# A minibinder against a Cardiobacterium GNAT family N-acetyltransferase

The binder covers a patch of a GNAT family N-acetyltransferase from Cardiobacterium where one face of a helix lies beside a short stretch of strand and neighbouring loops. All structures and outcomes here come from computation, not from experiment.

Target sequence: MADLTYRTMTAADILAALALWRSIPGLALDAADEPAALAAFLERNPELSEVALANGNIIATLLCGEDGRRATFYHLAVAEHWRGHGIAHHLLTRAENRLRARGITKMRLLVLGDNALGNAYWPKQGWRQQTELNYYSKSLI

Starting binder, 70 residues: NEPKKQVDWIKEEFEEMKKAGDYDKSYLRWLKANAETAYYDPETRKLMSDEEKKEYEKIIKELKEVMKKN

A model of the two together, with the target as the first chain:
């Protein structure tokens, strides 16, 4: 088994994280995922985002931010050739512990409706789909 | 004494796949994404020698060709 390590994400990880995300079919990237935007996100949310490394290479990520009321997860991604090793669970556990230490009691995320794997995964992890809410967005550009 | 260049580890991983005869599609995508992300990043590219740029161009081309066939 390769040497797996886990740690918080820093700006030095951004290019490797982007490489991972670009390698995963169906993972949507937008302007918020440009290197400068990611660096700003990490600076605003220090020590919340996580990476997993195998032999020094990033093979999984979890972005996490919080605004004092709720946490939001983005880009929980595991390289396909590393799936089934409990990596996503470890990343989530690490992030949840840090959020609890900050007094955050609720976490949220969004899953595309046609993402069968994601929509099967999260309920198994104890997450509840909130069907009583509507999600609205509006572009400022 | 110098750390292994990223392009060199990508080449090594690709050569190991060739030797094994096992072209896992997801692994190829991962290698290609790493190579392209580094090669097309303006800040990283500024630090590359001309030889490194050519090595990236060659490995990206080879990865693309293998991915078309497999």
């Amino acid at each position: 088994m390769a040497d797996l390590t886990y740690r918080t994400m820093t700006a030095a990880d951004i290019l490797a994280a982007l490489a991972l995300w670009r390698s995963i079919p169906g993972l949507a990237l937008d302007a918020a995922d440009e290197p400068a935007a990611l660096a700003a996100f990490l600076e605003r949310n220090p020590e919340l985002s996580e990476v997993a490394l195998a032999n020094g290479n990033i093979i999984a990520t979890l972005l996490c931010g919080e605004d004092g009321r709720r946490a939001t997860f983005y880009h929980l991604a595991v390289a396909e050739h590393w799936r089934g090793h409990g990596i996503a669970h470890h990343l989530l556990t690490r992030a949840e512990n840090r959020l609890r230490a900050r007094g955050i009691t609720k976490m949220r995320l969004l899953v595309l409706g046609d993402n069968a794997l994601g929509n099967a995964y999260w309920p198994k992890q104890g997450w509840r789909q909130q069907t009583e809410l509507n999600y609205y967005s509006k572009s400022l550009i | 004494n110098e750390p292994k260049k990223q392009v060199d580890w990508i080449k090594e991983e690709f050569e190991e796949m060739k030797k094994a005869g096992d072209y896992d599609k997801s692994y190829l995508r991962w290698l290609k994404a790493n190579a392209e992300t580094a090669y097309y990043d303006p800040e990283t590219r500024k630090l590359m020698s001309d030889e490194e740029k050519k090595e990236y161009e060659k490995i990206i081309k080879e990865l693309k060709e293998v991915m078309k066939k497999n």

The target's helix contributes Leu15, Ala19, Leu20, Arg22 and Ser23, and its strand Asn57, Ile58 and Ile59. Its loops add Pro25, Ala79, Glu80, His81 and Trp82. The starting binder meets this surface mainly through its second helix, with Trp9 of its first helix against target Asn57 and its loop residue Asp41 against target Leu15.

Each step changes the current lead, the best binder so far, and is compared with it.

## The second helix at the target's Glu80 and His81

Step 1 is p.Tyr27Leu. In simulations of the complex, this variant is predicted to bind less favorably than the starting design. Binder Tyr27 rests against target His81, and leucine may be a poorer partner here for that ring. The variant cannot be placed reliably, so the explanation is tentative. Tyrosine stays.

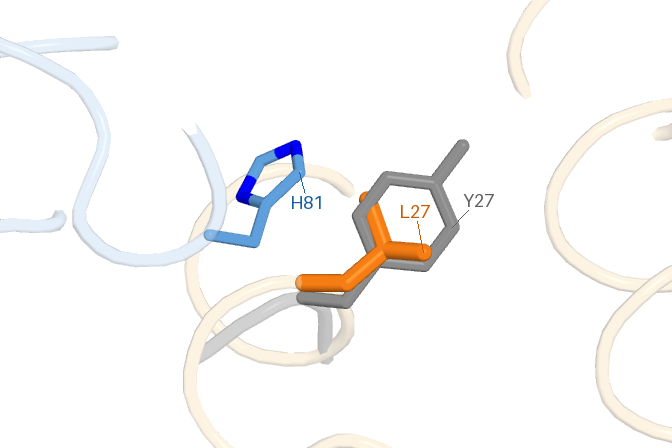
The p.Tyr27Leu change beside target His81, with the old side chain gray, the new one orange and the target in blue. Here and below, any dashes link polar atoms that lie close in one sampled model; a bond that most other predictions lack is treated as absent in the text.

Step 2 is p.Ser26Gly. Bottom line: improved predicted binding. Binder Ser26 lies against target Glu80, whereas glycine only grazes Glu80 and His81. Binder Trp30 also loses its contact with target Ser23. Removing the side chain may let the helix settle more comfortably by the loop, though the contacts alone do not explain the gain. This variant becomes the current lead.

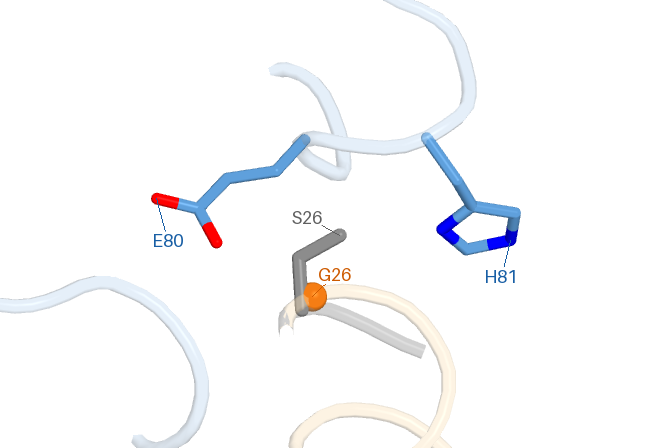
The p.Ser26Gly change beside target Glu80 and His81.

Step 3 pairs p.Tyr27Phe with p.Arg29Glu, a combination predicted to render the binder far less potent at binding the target. In the current lead, binder Arg29 forms a salt bridge with target Glu80, hydrogen-bonds to the backbone of target Ser23 and leans on target Pro25. Glutamate would put like charges together, while phenylalanine removes the hydroxyl from the ring next to target His81. Charge reversal is the more plausible cause, but the changes are not separated and no dependable pose emerges. Neither is kept.

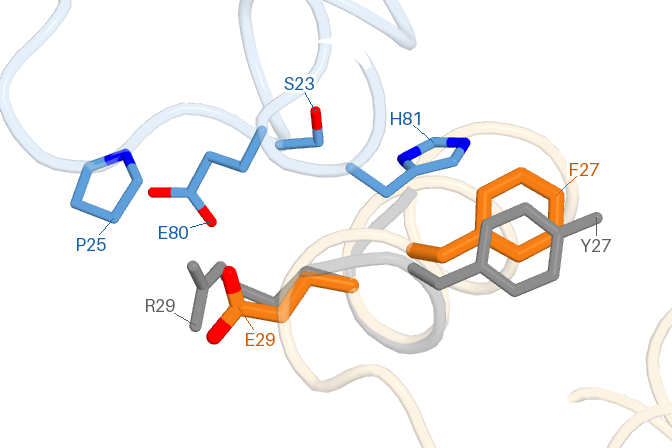
The p.Arg29Glu and p.Tyr27Phe variant laid onto the earlier pose, with target Ser23, Pro25, Glu80 and His81.

Step 4 combines p.Tyr27Leu and p.Trp30Phe. Introduced together, they improve modelled binding. Binder Trp30 contacts target Leu20, Asn57, Ile59 and His81. The smaller phenylalanine keeps Leu20 and Ile59 and trades the polar partners for target Ala79 and Trp82, a more hydrophobic setting. Binder Leu27 reaches target Trp82 as well as His81. Binder Asp24 gains a hydrogen bond to that histidine, while binder Arg29 loses its bond to the target backbone.

Both changes carry forward. Leucine alone is unfavorable in step 1, so its value seems to depend on its neighbours in the binder, Phe30, Gly26 or both.

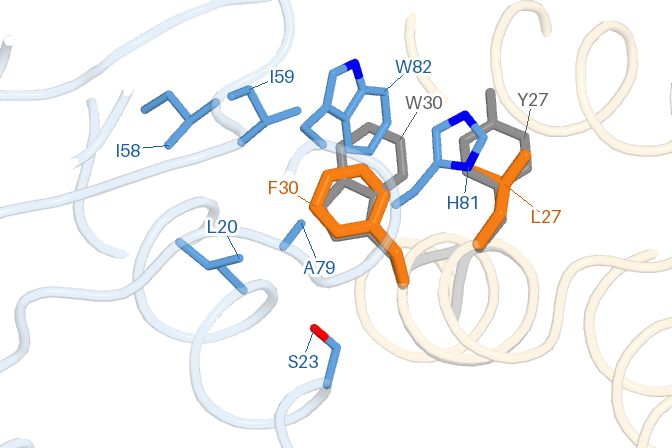
The p.Trp30Phe and p.Tyr27Leu changes among target Leu20, Ile59, Ala79, His81 and Trp82.

## The second helix along the hydrophobic patch and target helix

Step 5 makes p.Phe30Leu and p.Thr37Ser. According to the structural model, they greatly decrease predicted binding. Binder Leu30 touches target Leu20, Ser23 and Trp82 but no longer reaches Ile59 or Ala79. Binder Thr37 sits on target Leu15 and Ala19 and hydrogen-bonds to Arg22, whereas serine only brushes them.

Binder Ala33 and Asn34 also lose contacts with the target helix, although binder Arg29 regains its hold on target Ser23. Two smaller side chains probably leave the interface underfilled. The current lead stands.

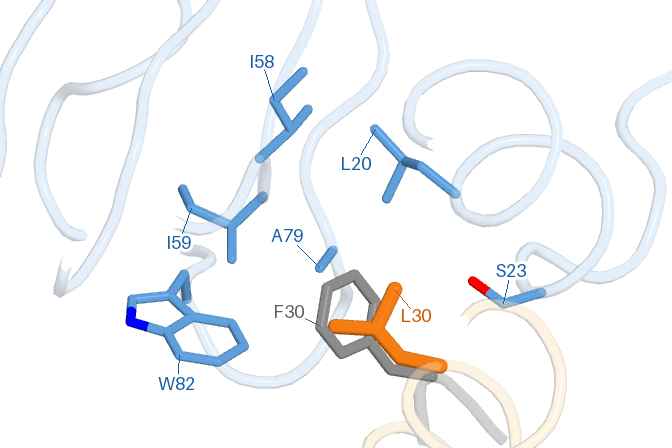
The p.Phe30Leu change among target Leu20, Ser23, Ile58, Ile59, Ala79 and Trp82.

Step 6 brings p.Leu27Val and p.Asn34Trp. The expected effect is that binding gets much weaker. Valine has less reach toward target His81 and Trp82 and suits a helix less well than leucine. Tryptophan may be too bulky where binder Asn34 meets target Ala19. The variant's placement is too uncertain to test either idea, and it is dropped.

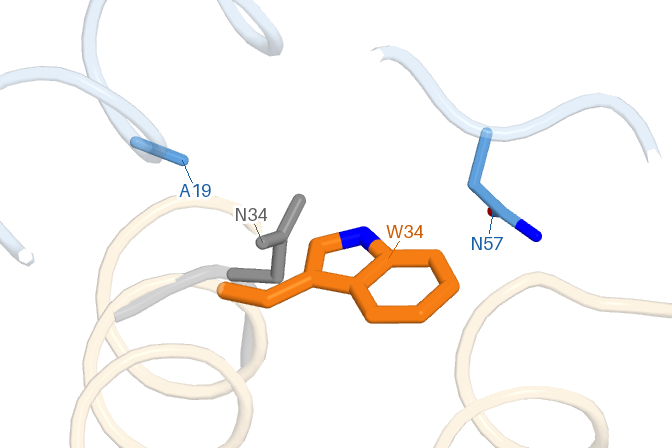
The p.Asn34Trp change laid onto the earlier pose, near target Ala19 and Asn57.

Step 7 is p.Phe30Arg with p.Ala33Ile. In simulations, this variant is predicted to bind far less favorably than the current lead. Arginine would bring a charge into the hydrophobic patch, and isoleucine could crowd the spot where binder Ala33 fits against target Ala19, Arg22 and Ser23. Both readings rest on the old contacts, since the new complex is poorly defined. Neither change is kept.

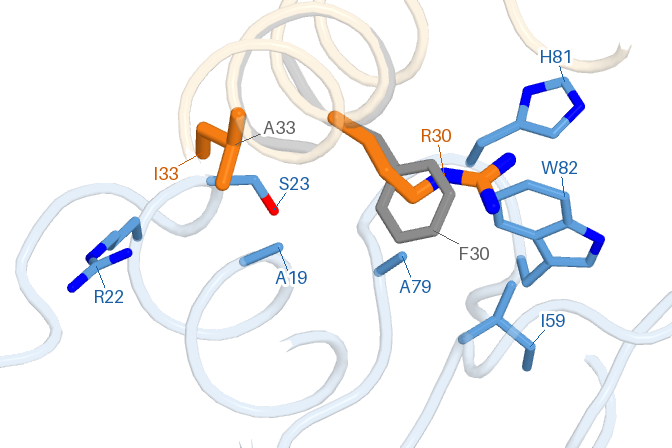
The p.Phe30Arg and p.Ala33Ile variant laid onto the earlier pose, with target Ala19, Arg22, Ser23, Ile59 and Trp82.

Step 8 joins p.Arg29Gln and p.Asn34Thr. Bottom line: much poorer predicted binding. Neutral glutamine cannot reproduce the salt bridge to target Glu80, and threonine puts a branched side chain in the helix opposite target Ala19. Either could contribute, and there is no trustworthy pose to inspect. The current lead is unchanged.

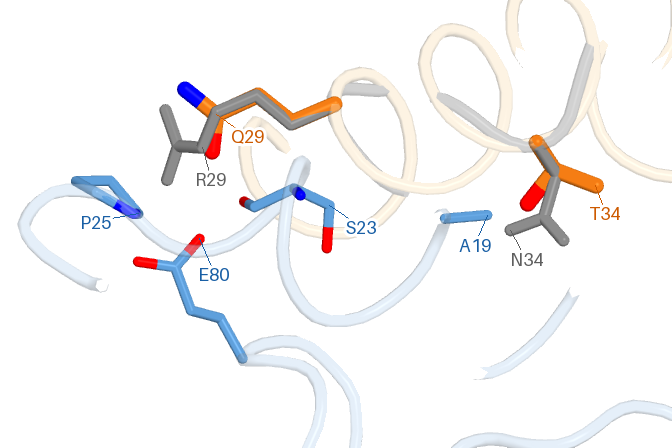
The p.Arg29Gln and p.Asn34Thr variant laid onto the earlier pose, with target Ala19, Ser23, Pro25 and Glu80.

Step 9 makes p.Gly26Lys and p.Leu27Ser, which are computed to leave the binder far less potent at binding the target. Lysine might seem a natural partner for target Glu80, but it adds bulk where removing a side chain helps in step 2. Serine probably gives up leucine's nonpolar contact with target His81 and Trp82. The model finds no convincing arrangement, and the pair is set aside.

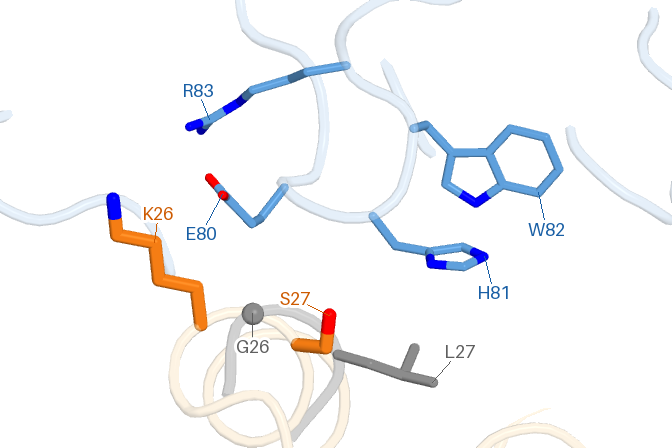
The p.Leu27Ser and p.Gly26Lys changes beside target Glu80, His81, Trp82 and Arg83.

## The third helix and the contacts around the target helix

Step 10 introduces p.Pro42Ala and p.Leu47Lys. In this binder, they improve predicted binding. Both positions lie in the third helix, and neither holds a lasting contact with the target before or after, so the contacts do not explain the result. An effect on the binder's own fold is possible. Both changes enter the current lead.

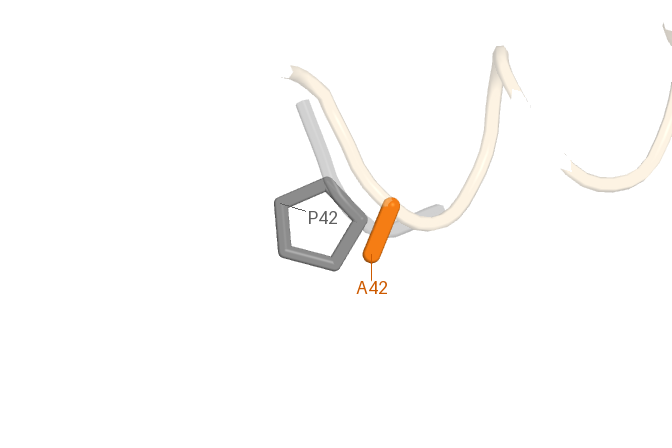
The p.Pro42Ala change, with no target residue close enough to draw.

Step 11 is p.Ala38Gly. According to the structural model, it decreases expected binding. Binder Ala38, in the second helix, has no persistent target partner, and glycine only skims target Leu15. Glycine's flexibility may loosen this end of the helix with little in return. Alanine stays.

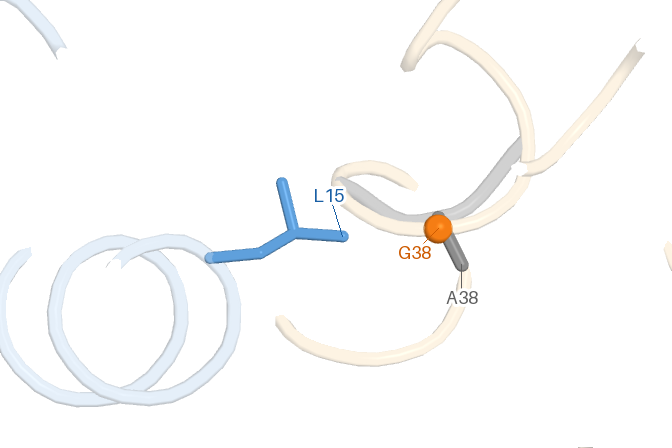
The p.Ala38Gly change near target Leu15.

Step 12 pairs p.Arg29Lys with p.Asn34Val. The likely effect, as modelled, is much weaker binding. In the current lead, binder Arg29 again bonds to the backbone of target Ser23, alongside its contact with Pro25 and salt bridge with Glu80. Lysine keeps the charge but merely rests against target Ser23, which binder Phe30 now also touches. Binder Val34 hardly meets target Ala19.

Positive charge alone seems not to replace arginine's forked hydrogen-bonding group, though valine may share responsibility. Neither change carries forward.

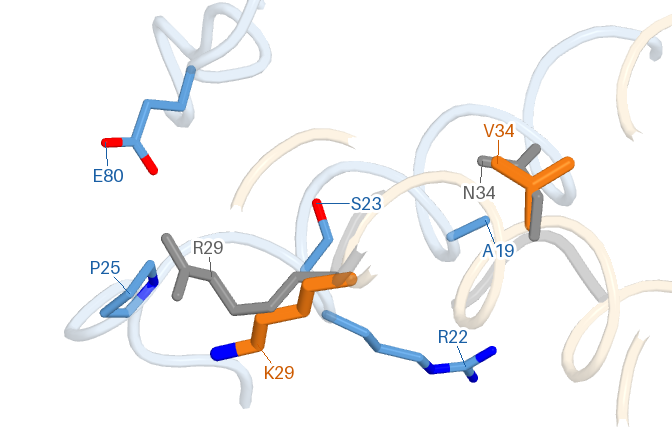
The p.Arg29Lys and p.Asn34Val changes with target Ala19, Arg22, Ser23, Pro25 and Glu80.

Step 13 is p.Asp41Tyr. In simulations, the variant is computed to bind far less favorably than the current lead. Tyrosine keeps aspartate's contact with target Leu15 and adds target Pro35, so lost contact is not the explanation. Aspartate may help shape the binder loop leading into the third helix, and it is retained.

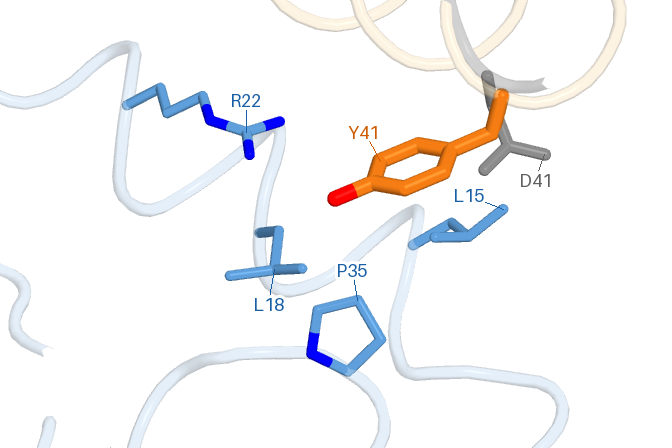
The p.Asp41Tyr change with target Leu15, Leu18, Arg22 and Pro35.

## The helices behind the contact face

Step 14 combines p.Pro3Leu and p.Gln6Lys. Bottom line: improved computed binding. These first-helix positions make no sustained target contact in either form, but binder Phe30 gains a contact with target Ser23. A small shift in how the binder sits could be involved, and neither change can be credited alone. The variant becomes the current lead.

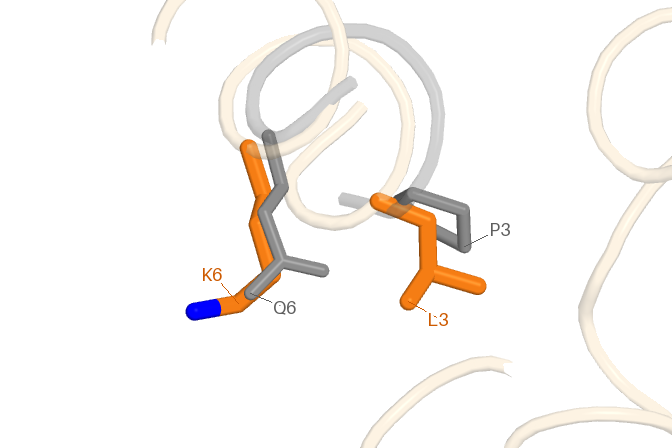
The p.Gln6Lys and p.Pro3Leu changes, with no target residue close enough to draw.

Step 15 makes p.Ala20Ser and p.Lys46Ala, which are predicted to leave the binder about as potent at binding as before. The positions, in the first and third helices, have no steady target partners either way, consistent with a neutral result. The current lead stays.

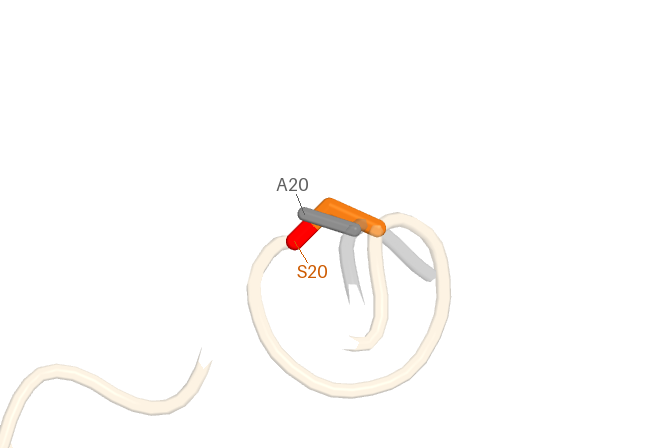
The p.Ala20Ser change, with no target residue near enough to show.

Step 16 is p.Phe14Leu with p.Glu62Asp. When introduced into this binder, they have essentially no effect on modelled binding. Both preserve the general chemistry of their sites in the first and fourth helices, and neither site engages the target consistently. They are not adopted.

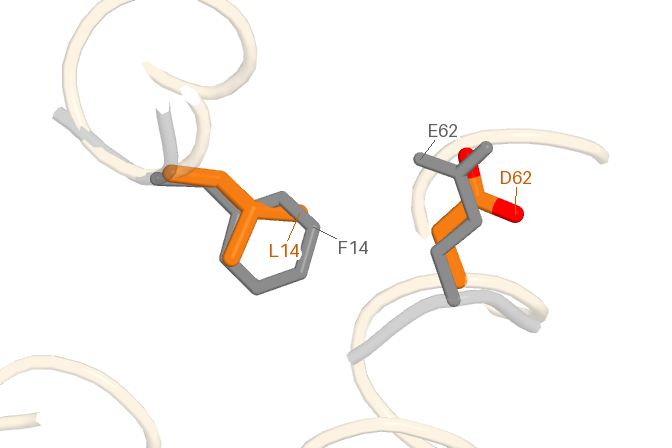
The p.Phe14Leu and p.Glu62Asp changes, with no target residue near enough to show.

## The whole interface

The best design is the one from step 14. It carries p.Pro3Leu, p.Gln6Lys, p.Ser26Gly, p.Tyr27Leu, p.Trp30Phe, p.Pro42Ala and p.Leu47Lys. Its predicted binding is far better than the starting design's, and its interface is modelled with confidence.

Final binder: NELKKKVDWIKEEFEEMKKAGDYDKGLLRFLKANAETAYYDAETRKKMSDEEKKEYEKIIKELKEVMKKN

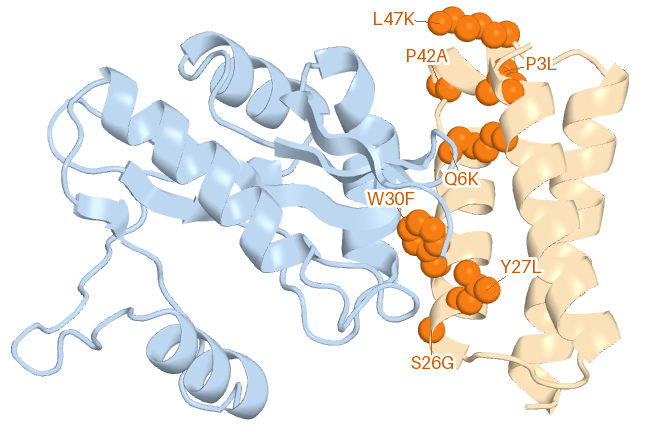
The final complex, with the target pale blue, the binder pale orange and side chains that differ from the start as orange spheres.

The predictions favor a binder whose second helix carries the interface. At its centre they prefer phenylalanine at binder position 30, against target Leu20, Ser23, Ile59, Ala79 and Trp82, together with leucine at 27 and glycine at 26. They favor arginine at binder position 29 to link target Glu80 with the Ser23 backbone. Compact binder residues Ala33, Asn34 and Thr37 line the target helix, with the threonine hydrogen-bonding to target Arg22. At the edges, binder Trp9, Asp24 and Asp41 meet target Asn57, His81 and Leu15, respectively.

The predictions disfavor glycine at binder position 38 and tyrosine at 41. They also disfavor variants that replace Arg29, put leucine or a charge at 30, shorten Leu27 or Thr37, enlarge 26 or 33, or put bulky or branched side chains at 34, although all of that evidence comes from paired changes. Positions away from the target can improve predicted binding too, for reasons the contacts leave largely unexplained.